# Antibody substitutions at the interface with a DUF4377 protein

The target is a bacterial DUF4377 domain-containing protein.

Target sequence: MKSSLLLGALLLAGCAQGPANQVMEVNDQLAHCVGVAPMKCMQVREESSEPWQLFYQQIEGFAFEPGYRYRLEVAVSEVKNPPADGSSLHYQLVRVIEKQPVR

Starting antibody Fv, numbered sequentially along each chain: VH: EVQLVQSGAEVKKPGDSLKISCKGSGYQDDKYKIGWVRQKPGKGLEWMGIIHDDRPMGRYSPSSLGQVSISVDKSISTAYLQWSSLKASDTAMYYCAREEYEPTKDYTQERFEYWGQGTLVTVSS VL: QSVLTQPPSVSAAPGQKVTISCSGSNSNRRRRAKSWYQQLPETAPKLLIYESFRRKSGIPDRFSGSKSGTSATLGITGLQTGDEADYYCGTWKPLFGFWVFGTGTKVTVL

Here is the predicted structure of the unmutated complex.
């Protein structure tokens, strides 16, 4: 993915609220969860002192690999016209801060 | 000055539908968000969800998702909380509140600055 | 789900000081400013403190907020019988897009 698309999106949103960058940790395994139907969810937390939470969304630009613990920087924005059954939040990978194998 | 006036108390039976309202005044060219907060008898405050004035859908707490519907009619400055089928466990006081925020360089300062008076919903089995 | 833990109750004599802690808001960024709400008996909550330390207009200066480590604290000095109420902290969780209230603290004036 080219970084020029991210820069272009920021320029186009100059008068609107820009994405709010957040740091998150992603656990090394997916967990069972129930959205519309049974599915597998990433386990996410804001920092190491917090419990893991089920994360039902996808992070655009991030390919989850089991067996690694991640620290990611993501841009979080609100979707203007979400689908009727969709989330109002969109997550874009900004960068992978850490990717460490879990033994 | 912003004011939120909620619809009156409701006494219902399990299985009934219900739509309660939160009418705002003092709104001007503002963008706003209305949150709904539940307080079951003898319990604390529980955030249920929030909606922007210009969106067709709200965002919900995990416990409220699929259980209620939050909507807004911007033309009359009114937010709604709606059940298709009430349960006895829905007995509670329901507050609407308007979220305010002021971004800074380091953090966002969200708060519920204006509150409605509450709507008591009693669902007896 | 994340929980903001508060002591269930605190009490003191009139004129004394009480403090209420709010813990469980773990963040490596200051974006997690706390707000504090007073709920007098049989009334709607009202905002006291936002940005962890700023008083809403009209709130007496004997109400104060502070932050220490990962905990936020509400202080009430010069305690009065009219301060008997439930107090809640709250914060926005931007990563997950939802709000969290604390467990609540009942203040009793002895």
């Amino acid at each position: 993915m080219k970084s020029s698309l991210l820069l272009g999106a920021l320029l186009l949103a100059g008068c609107a609220q820009g994405p709010a960058n957040q740091v998150m940790e992603v656990n090394d395994q997916l967990a069972h969860c129930v959205g519309v139907a049974p599915m597998k969810c990433m386990q996410v937390r804001e920092e190491s002192s917090e419990p893991w939470q089920l994360f039902y969304q996808q992070i655009e630009g991030f390919a989850f690999e089991p067996g690694y613990r991640y620290r990611l920087e993501v841009a979080v924005s609100e979707v203007k016209n979400p689908p009727a059954d969709g989330s109002s939040l969109h997550y874009q990978l900004v960068r992978v801060i850490e990717k460490q194998p879990v033994r | 000055e912003v004011q939120l006036v909620q619809s009156g108390a409701e006494v219902k039976k399990p299985g009934d539908s219900l739509k309660i309202s939160c009418k705002g005044s003092g709104y001007q060219d503002d963008k706003y968000k209305i949150g709904w907060v539940r307080q079951k008898p003898g319990k604390g405050l529980e955030w249920m969800g929030i909606i922007h004035d210009d969106r067709p859908m709200g965002r919900y707490s995990p416990s409220s998702l699929g259980q209620v519907s939050i909507s807004v009619d911007k033309s009359i400055s009114t937010a709604y909380l709606q059940w298709s089928s009430l349960k006895a466990s829905d007995t509670a006081m329901y507050y609407c509140a308007r979220e305010e925020y002021e971004p800074t360089k380091d953090y966002t300062q969200e708060r519920f600055e204006y509150w409605g008076q509450g709507t008591l919903v009693t669902v007896s089995s | 789900q994340s929980v903001l833990t508060q002591p269930p109750s605190v009490s003191a004599a009139p004129g004394q000081k009480v403090t209420i802690s709010c813990s469980g808001s773990n963040s490596n960024r200051r974006r997690r400013a706390k707000s504090w709400y007073q709920q007098l008996p049989e009334t709607a909550p009202k905002l006291l403190i936002y940005e962890s330390f700023r008083r809403k207009s009209g709130i007496p200066d004997r109400f104060s907020g502070s932050k220490s480590g990962t905990s936020a604290t509400l202080g009430i000095t010069g305690l009065q019988t009219g301060d008997e109420a439930d107090y809640y902290c709250g914060t926005w969780k931007p990563l997950f897009g939802f709000w969290v209230f604390g467990t609540g603290t009942k203040v009793t004036v002895l």

All structures and outcomes here are computed predictions, untested by experiment.

## Mutant 1

Problem: The template, meaning the best design so far, receives VL S27D and G97Y. S27 grazes target E47, and G97 grazes target L89. Is the predicted effect on affinity positive, negative, or null?

Solution: Strongly negative. No reliable pose emerges. Aspartate may repel the target's acidic loop, or tyrosine may not fit where glycine sits.

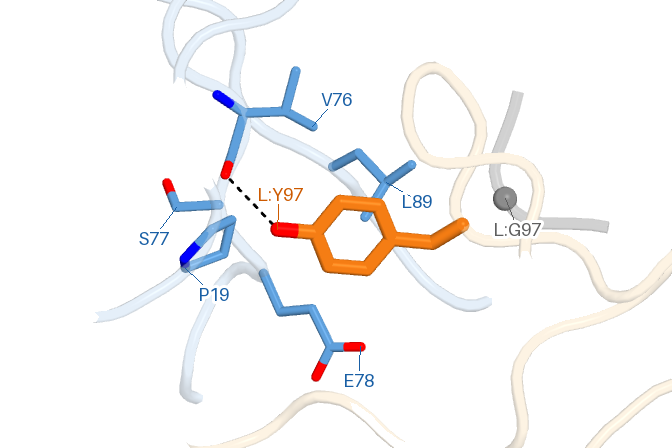
VL G97Y near target V76, E78 and L89, with the old side chain gray, the new one orange and target residues blue. Each close-up shows one of several predicted models, with close polar atoms joined by dashes; the text counts only contacts that most of the models share.

## Mutant 2

Problem: VH H52 hydrogen-bonds to target E78, and VL K93 forms a salt bridge with target E46. Does the VH H52D, VL K93R mutant represent an improvement in predicted binding?

Solution: No, it is neither better nor worse, so the template stays. D52 has no lasting contact, while R93 keeps the bridge. The pose shifts, breaking the bridges from VH R55 to target E78 and VL R32 to target E46. New contacts, including VL N28 with target Q22 and E46, may compensate.

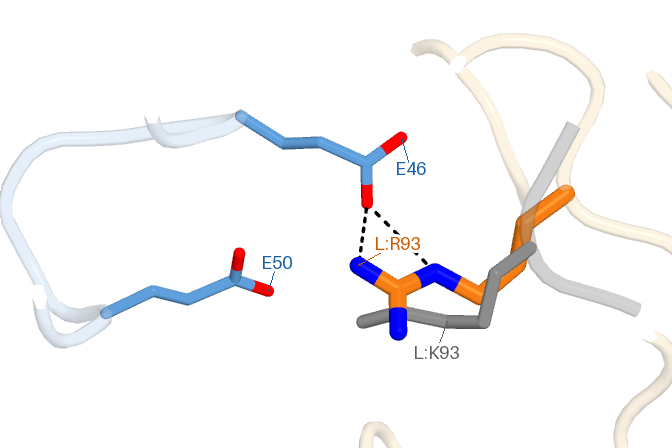
VL K93R beside target E46 and E50.

## Mutant 3

Problem: VH R55 pairs with target E78, hydrogen-bonds to the V79 backbone and rests against K80. VL N26 lies against target E47. Suppose VH R55K and VL N26D were present. Would this be a poorer predicted binder?

Solution: Yes, a poorer one, with no dependable pose. Lysine keeps the positive charge, whereas aspartate adds a negative one beside target E47. Repulsion is plausible, but the pairing leaves the cause open.

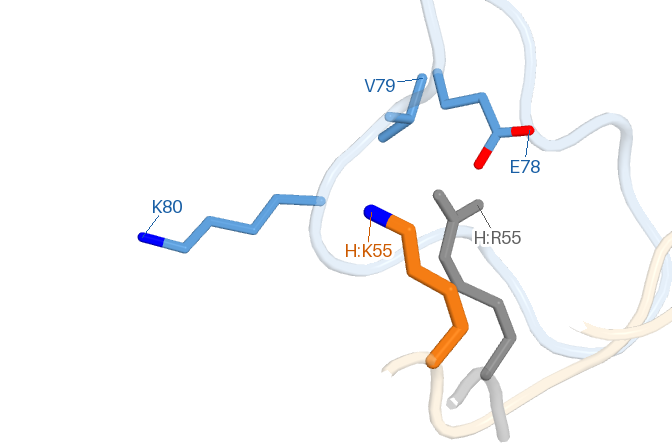
VH R55K near target E78, V79 and K80.

## Mutant 4

Problem: VH M57 brushes target A84, and VL F98 brushes target Q53. True or false: VH M57N with VL F98W weakens predicted binding.

Solution: False, it strengthens it, and this mutant becomes the template. N57 lightly touches target A84 and D85, while W98 packs against target Q53. The larger ring may fill spare room, though either substitution could be responsible.

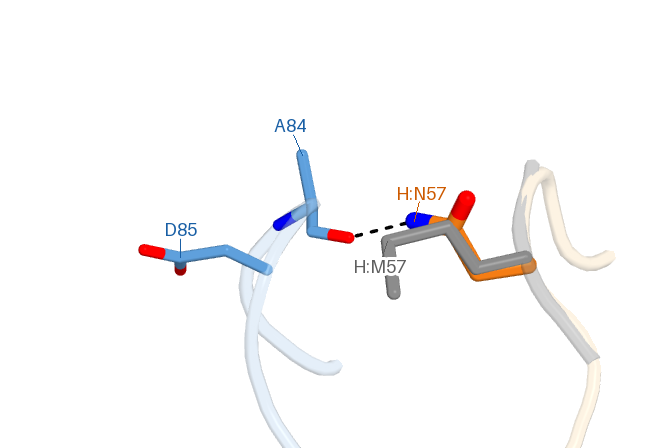
VH M57N near target A84 and D85, with the old binder laid onto the new pose.

## Mutant 5

Problem: VH R55 now pairs with target E78, hydrogen-bonds to the V79 and K80 backbone, and lies against K80 and P82. Is the predicted effect of VH R55S on affinity positive, negative, or null?

Solution: Null, and the template stays. Serine only skims target P82, while VH N57 gains a hydrogen bond to the target P83 backbone. The arginine's contacts appear dispensable, perhaps because exposed polar groups do nearly as well in water.

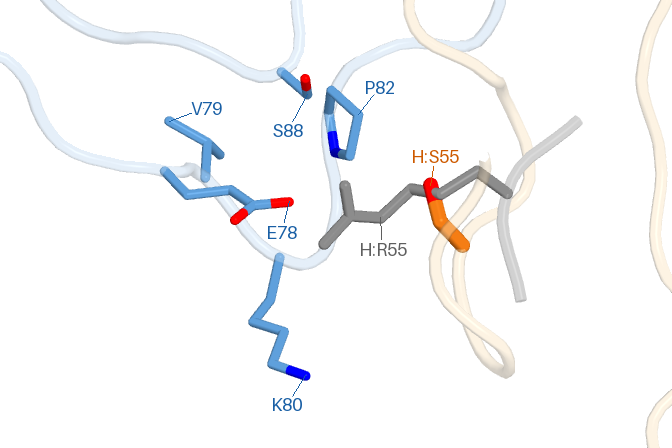
VH R55S near target E78, V79, K80 and P82.

## Mutant 6

Problem: VL L95, in CDR-L3, nestles against target M24 and E46, and its backbone hydrogen-bonds to target Y91. Does VL L95H represent an improvement in predicted binding?

Solution: No, a large regression, with no trustworthy pose. This lone substitution suggests that a polar ring cannot stand in for leucine's hydrophobic packing.

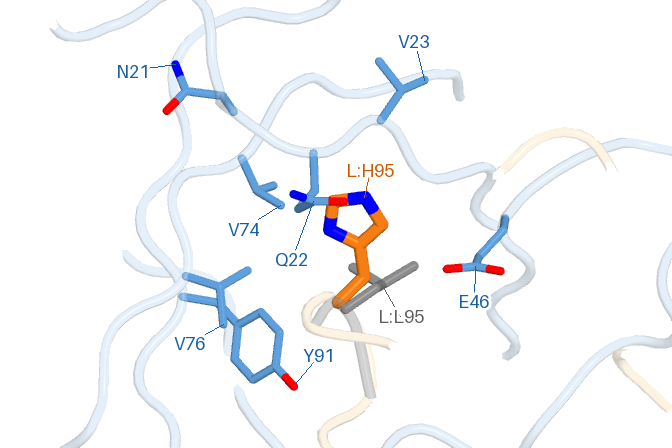
VL L95H near target Q22, E46, V76 and Y91, with the mutant laid onto the template's pose.

## Mutant 7

Problem: VL N26 now touches and hydrogen-bonds to target E46, while VL L95 contacts target M24, E46 and Y91. Suppose VL N26F and L95P were present. Would this be a poorer predicted binder?

Solution: Yes, much poorer, and the pose is unresolved. Phenylalanine lacks asparagine's hydrogen-bonding amide, and proline constrains the backbone and has no NH. Either could disrupt the interface.

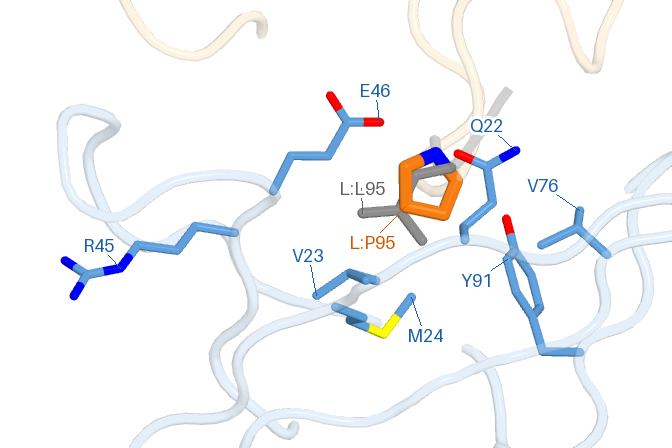
VL L95P near target M24, E46 and Y91.

## Mutant 8

Problem: VL R30 grazes target A20, and VL L95 still meets target M24, E46 and Y91. True or false: VL R30K with L95F weakens predicted binding.

Solution: True. K30 makes no lasting contact. F95 keeps leucine's partners, reaches target Q22, V44, F55, V74 and V76, and adds a backbone hydrogen bond to E46. These richer contacts do not explain the decline. The ring may crowd the site, or losing R30 may matter.

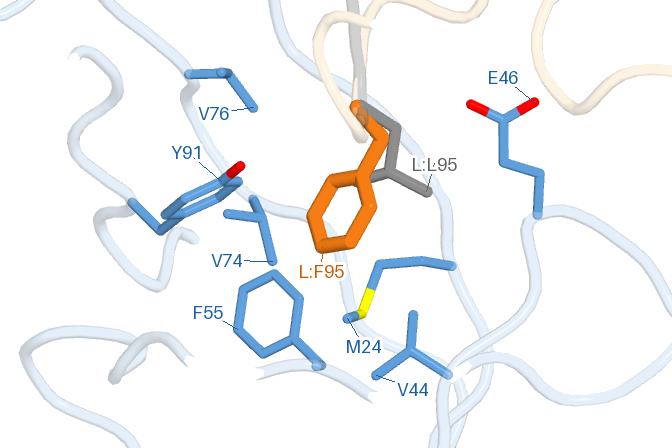
VL L95F among target M24, V44, F55, V74, V76 and Y91.

## Mutant 9

Problem: VL P94 rests against target Q22. Is the predicted effect of VL P94I on affinity positive, negative, or null?

Solution: Positive, making this the new template. I94 also rests against target Q22, so no new partner explains the gain. Isoleucine may fit more snugly or let CDR-L3 relax.

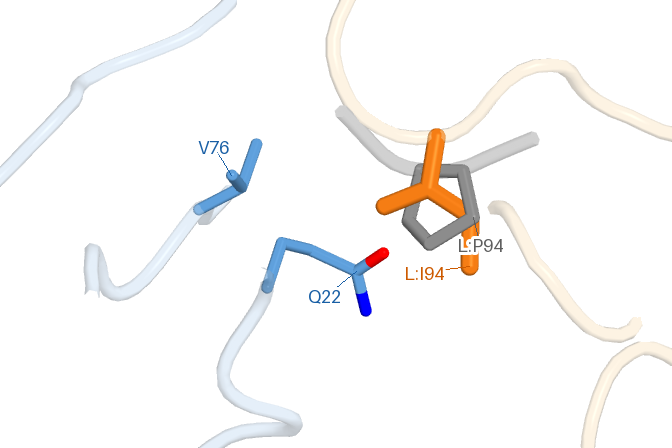
VL P94I beside target Q22 and V76.

## Mutant 10

Problem: VH R55 and R59 both form salt bridges with target E78. R55 also contacts target V79 and P82, and R59 hydrogen-bonds to target S88. Does the VH R55F, R59H mutant represent an improvement in predicted binding?

Solution: No, a large regression. F55 lies against target V79, K80 and P82, while H59 just reaches S88. Both bridges disappear. Since VH R55S was tolerated, losing R59, or both charges together, is the likelier cause.

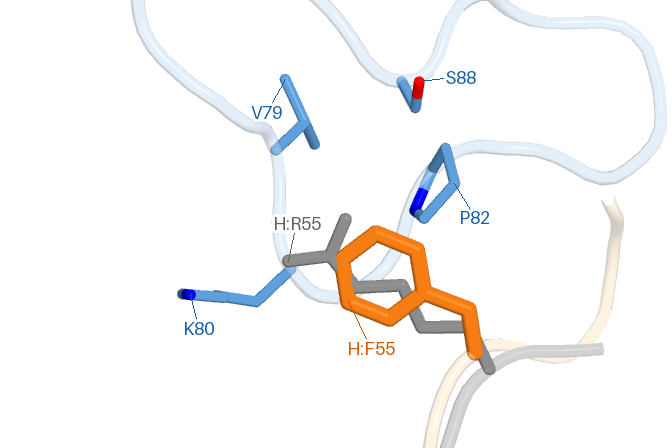
VH R55F near target V79, K80 and P82, with the old binder laid onto the new pose.

## Mutant 11

Problem: VL I94 sits against target Q22. Suppose VL I94F were present. Would this be a poorer predicted binder?

Solution: Yes, far poorer. F94 leaves target Q22 for V76, and the bridge from VH R59 to target E78 breaks. The bulky ring probably disturbs how the whole Fv sits.

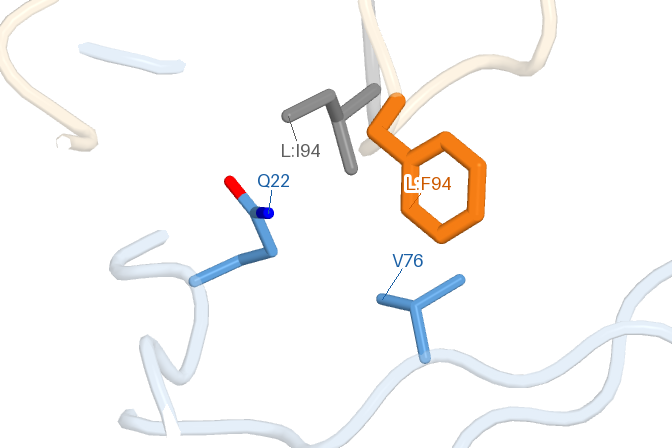
VL I94F beside target Q22 and V76.

## Mutant 12

Problem: VL S27 and G97 lightly touch target E47 and L89, respectively. True or false: VL S27I with G97L weakens predicted binding.

Solution: True, and sharply. I27 skims target E46 and E47, and L97 presses against target E78 and L89. Other VL contacts form with E46 and E47, but VH R59 loses its hydrogen bond to target S88. Together with mutant 1, this suggests that at least one of these positions must stay small.

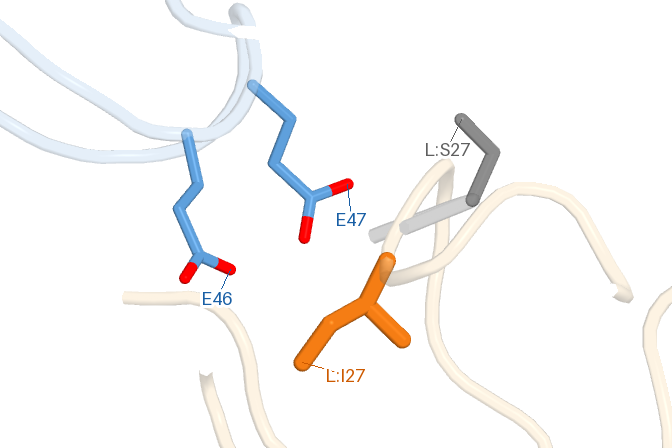
VL S27I near target E46 and E47.

## Mutant 13

Problem: VH G58 has no stable target contact, and VH Y107, in CDR-H3, lies against target L89. Is the predicted effect of VH G58T with Y107F on affinity positive, negative, or null?

Solution: Positive, and both substitutions enter the template. T58 makes no stable contact either, while F107 covers target E78 and L89. VH D106 gains a hydrogen bond to the E78 backbone despite their like charges, and VH N57 replaces R55 against target P82. Removing the hydroxyl may ease packing, but threonine could also help by shaping CDR-H2.

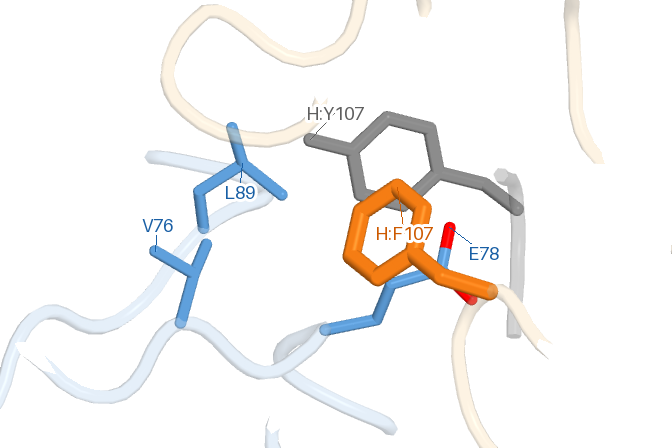
VH Y107F near target V76, E78 and L89.

## Mutant 14

Problem: VL L95 contacts target M24, E46 and Y91, and VL F96 lies across target V44, E46 and Q53. Does the VL L95I, F96L mutant represent an improvement in predicted binding?

Solution: No, a large regression. I95 keeps leucine's partners and adds target Q22, but L96 retains only Q53. VL R29 loses its bridge to target E46, although VL K93 gains one to target E50. Lost aromatic packing may be responsible, as may isoleucine's different branching.

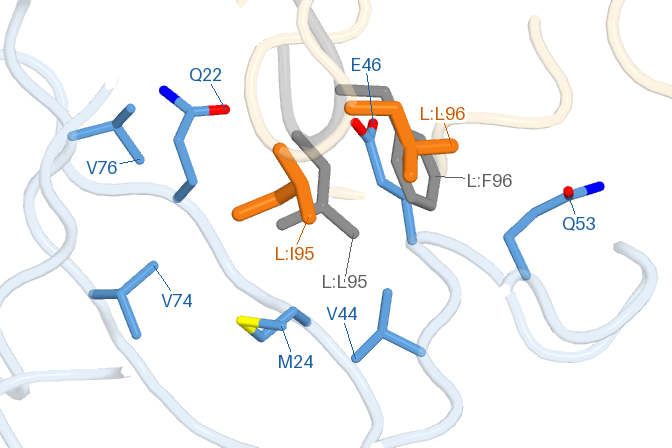
VL L95I and F96L near target Q22, M24, V44, E46 and Q53.

## Mutant 15

Problem: VL N28 touches target Q22 and hydrogen-bonds to E46 and the V23 backbone. VL L95 meets target M24, E46 and Y91. Suppose VL N28R and L95R were present. Would this be a poorer predicted binder?

Solution: Yes, far poorer, with no credible pose. Despite the acidic residues nearby, arginine may be too long for position 28 or too polar for the hydrophobic site around 95.

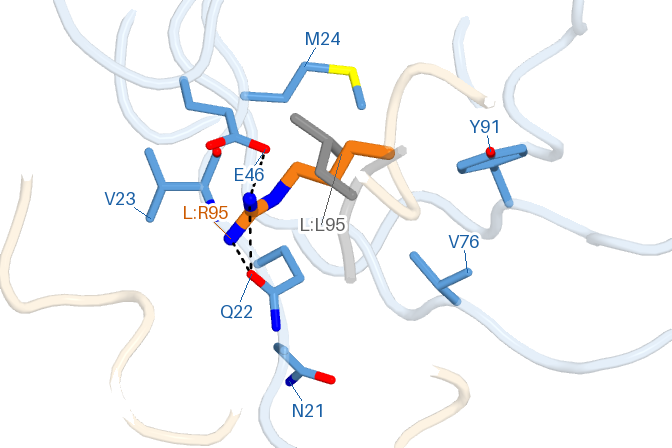
VL L95R near target M24, E46, V76 and Y91.

## What the predictions favor

Mutant 13 is the overall best, carrying VH M57N, G58T and Y107F with VL P94I and F98W. Its interface is modelled with confidence, and its predicted binding is far better than that of the starting design.

Its sequence: VH: EVQLVQSGAEVKKPGDSLKISCKGSGYQDDKYKIGWVRQKPGKGLEWMGIIHDDRPNTRYSPSSLGQVSISVDKSISTAYLQWSSLKASDTAMYYCAREEYEPTKDFTQERFEYWGQGTLVTVSS VL: QSVLTQPPSVSAAPGQKVTISCSGSNSNRRRRAKSWYQQLPETAPKLLIYESFRRKSGIPDRFSGSKSGTSATLGITGLQTGDEADYYCGTWKILFGWWVFGTGTKVTVL

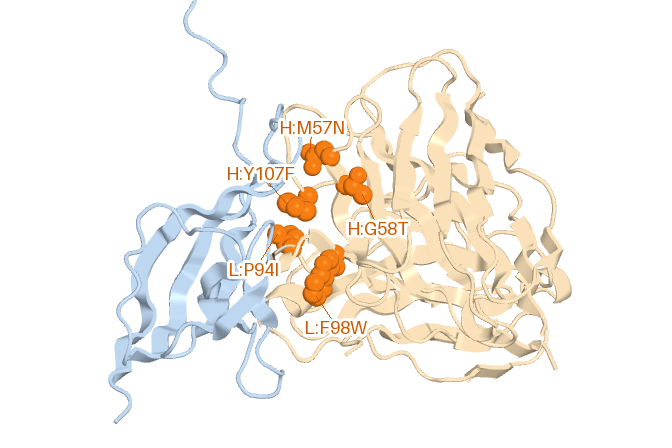
The final complex, with the target pale blue, the binder pale orange and side chains that differ from the start as orange spheres.

The predictions favor a closely fitted, hydrophobic CDR-L3 against the target's strands: isoleucine at VL 94 on target Q22 and V76, leucine at VL 95 by target M24 and Y91, and phenylalanine at VL 96 over target V44 and Q53. Every mutant that replaces VL L95 fares worse, though only histidine is tested alone.

Around this core, the target's glutamates take positive or hydrogen-bonding partners. VL R29 and K93 pair with target E46, assisted by VL N26 and N28. VH K33 and R59 pair with target E78, while VH F107 covers E78 and L89. VH 55 tolerates serine.

The predictions argue against an aromatic ring at VL 94 or histidine at VL 95. With less certainty, because the substitutions come in pairs, they also discourage acidic residues at VL 26 and 27, enlarging VL S27 and G97, shrinking VL F96, and removing both VH R55 and R59. Extra contacts alone do not guarantee better predicted binding.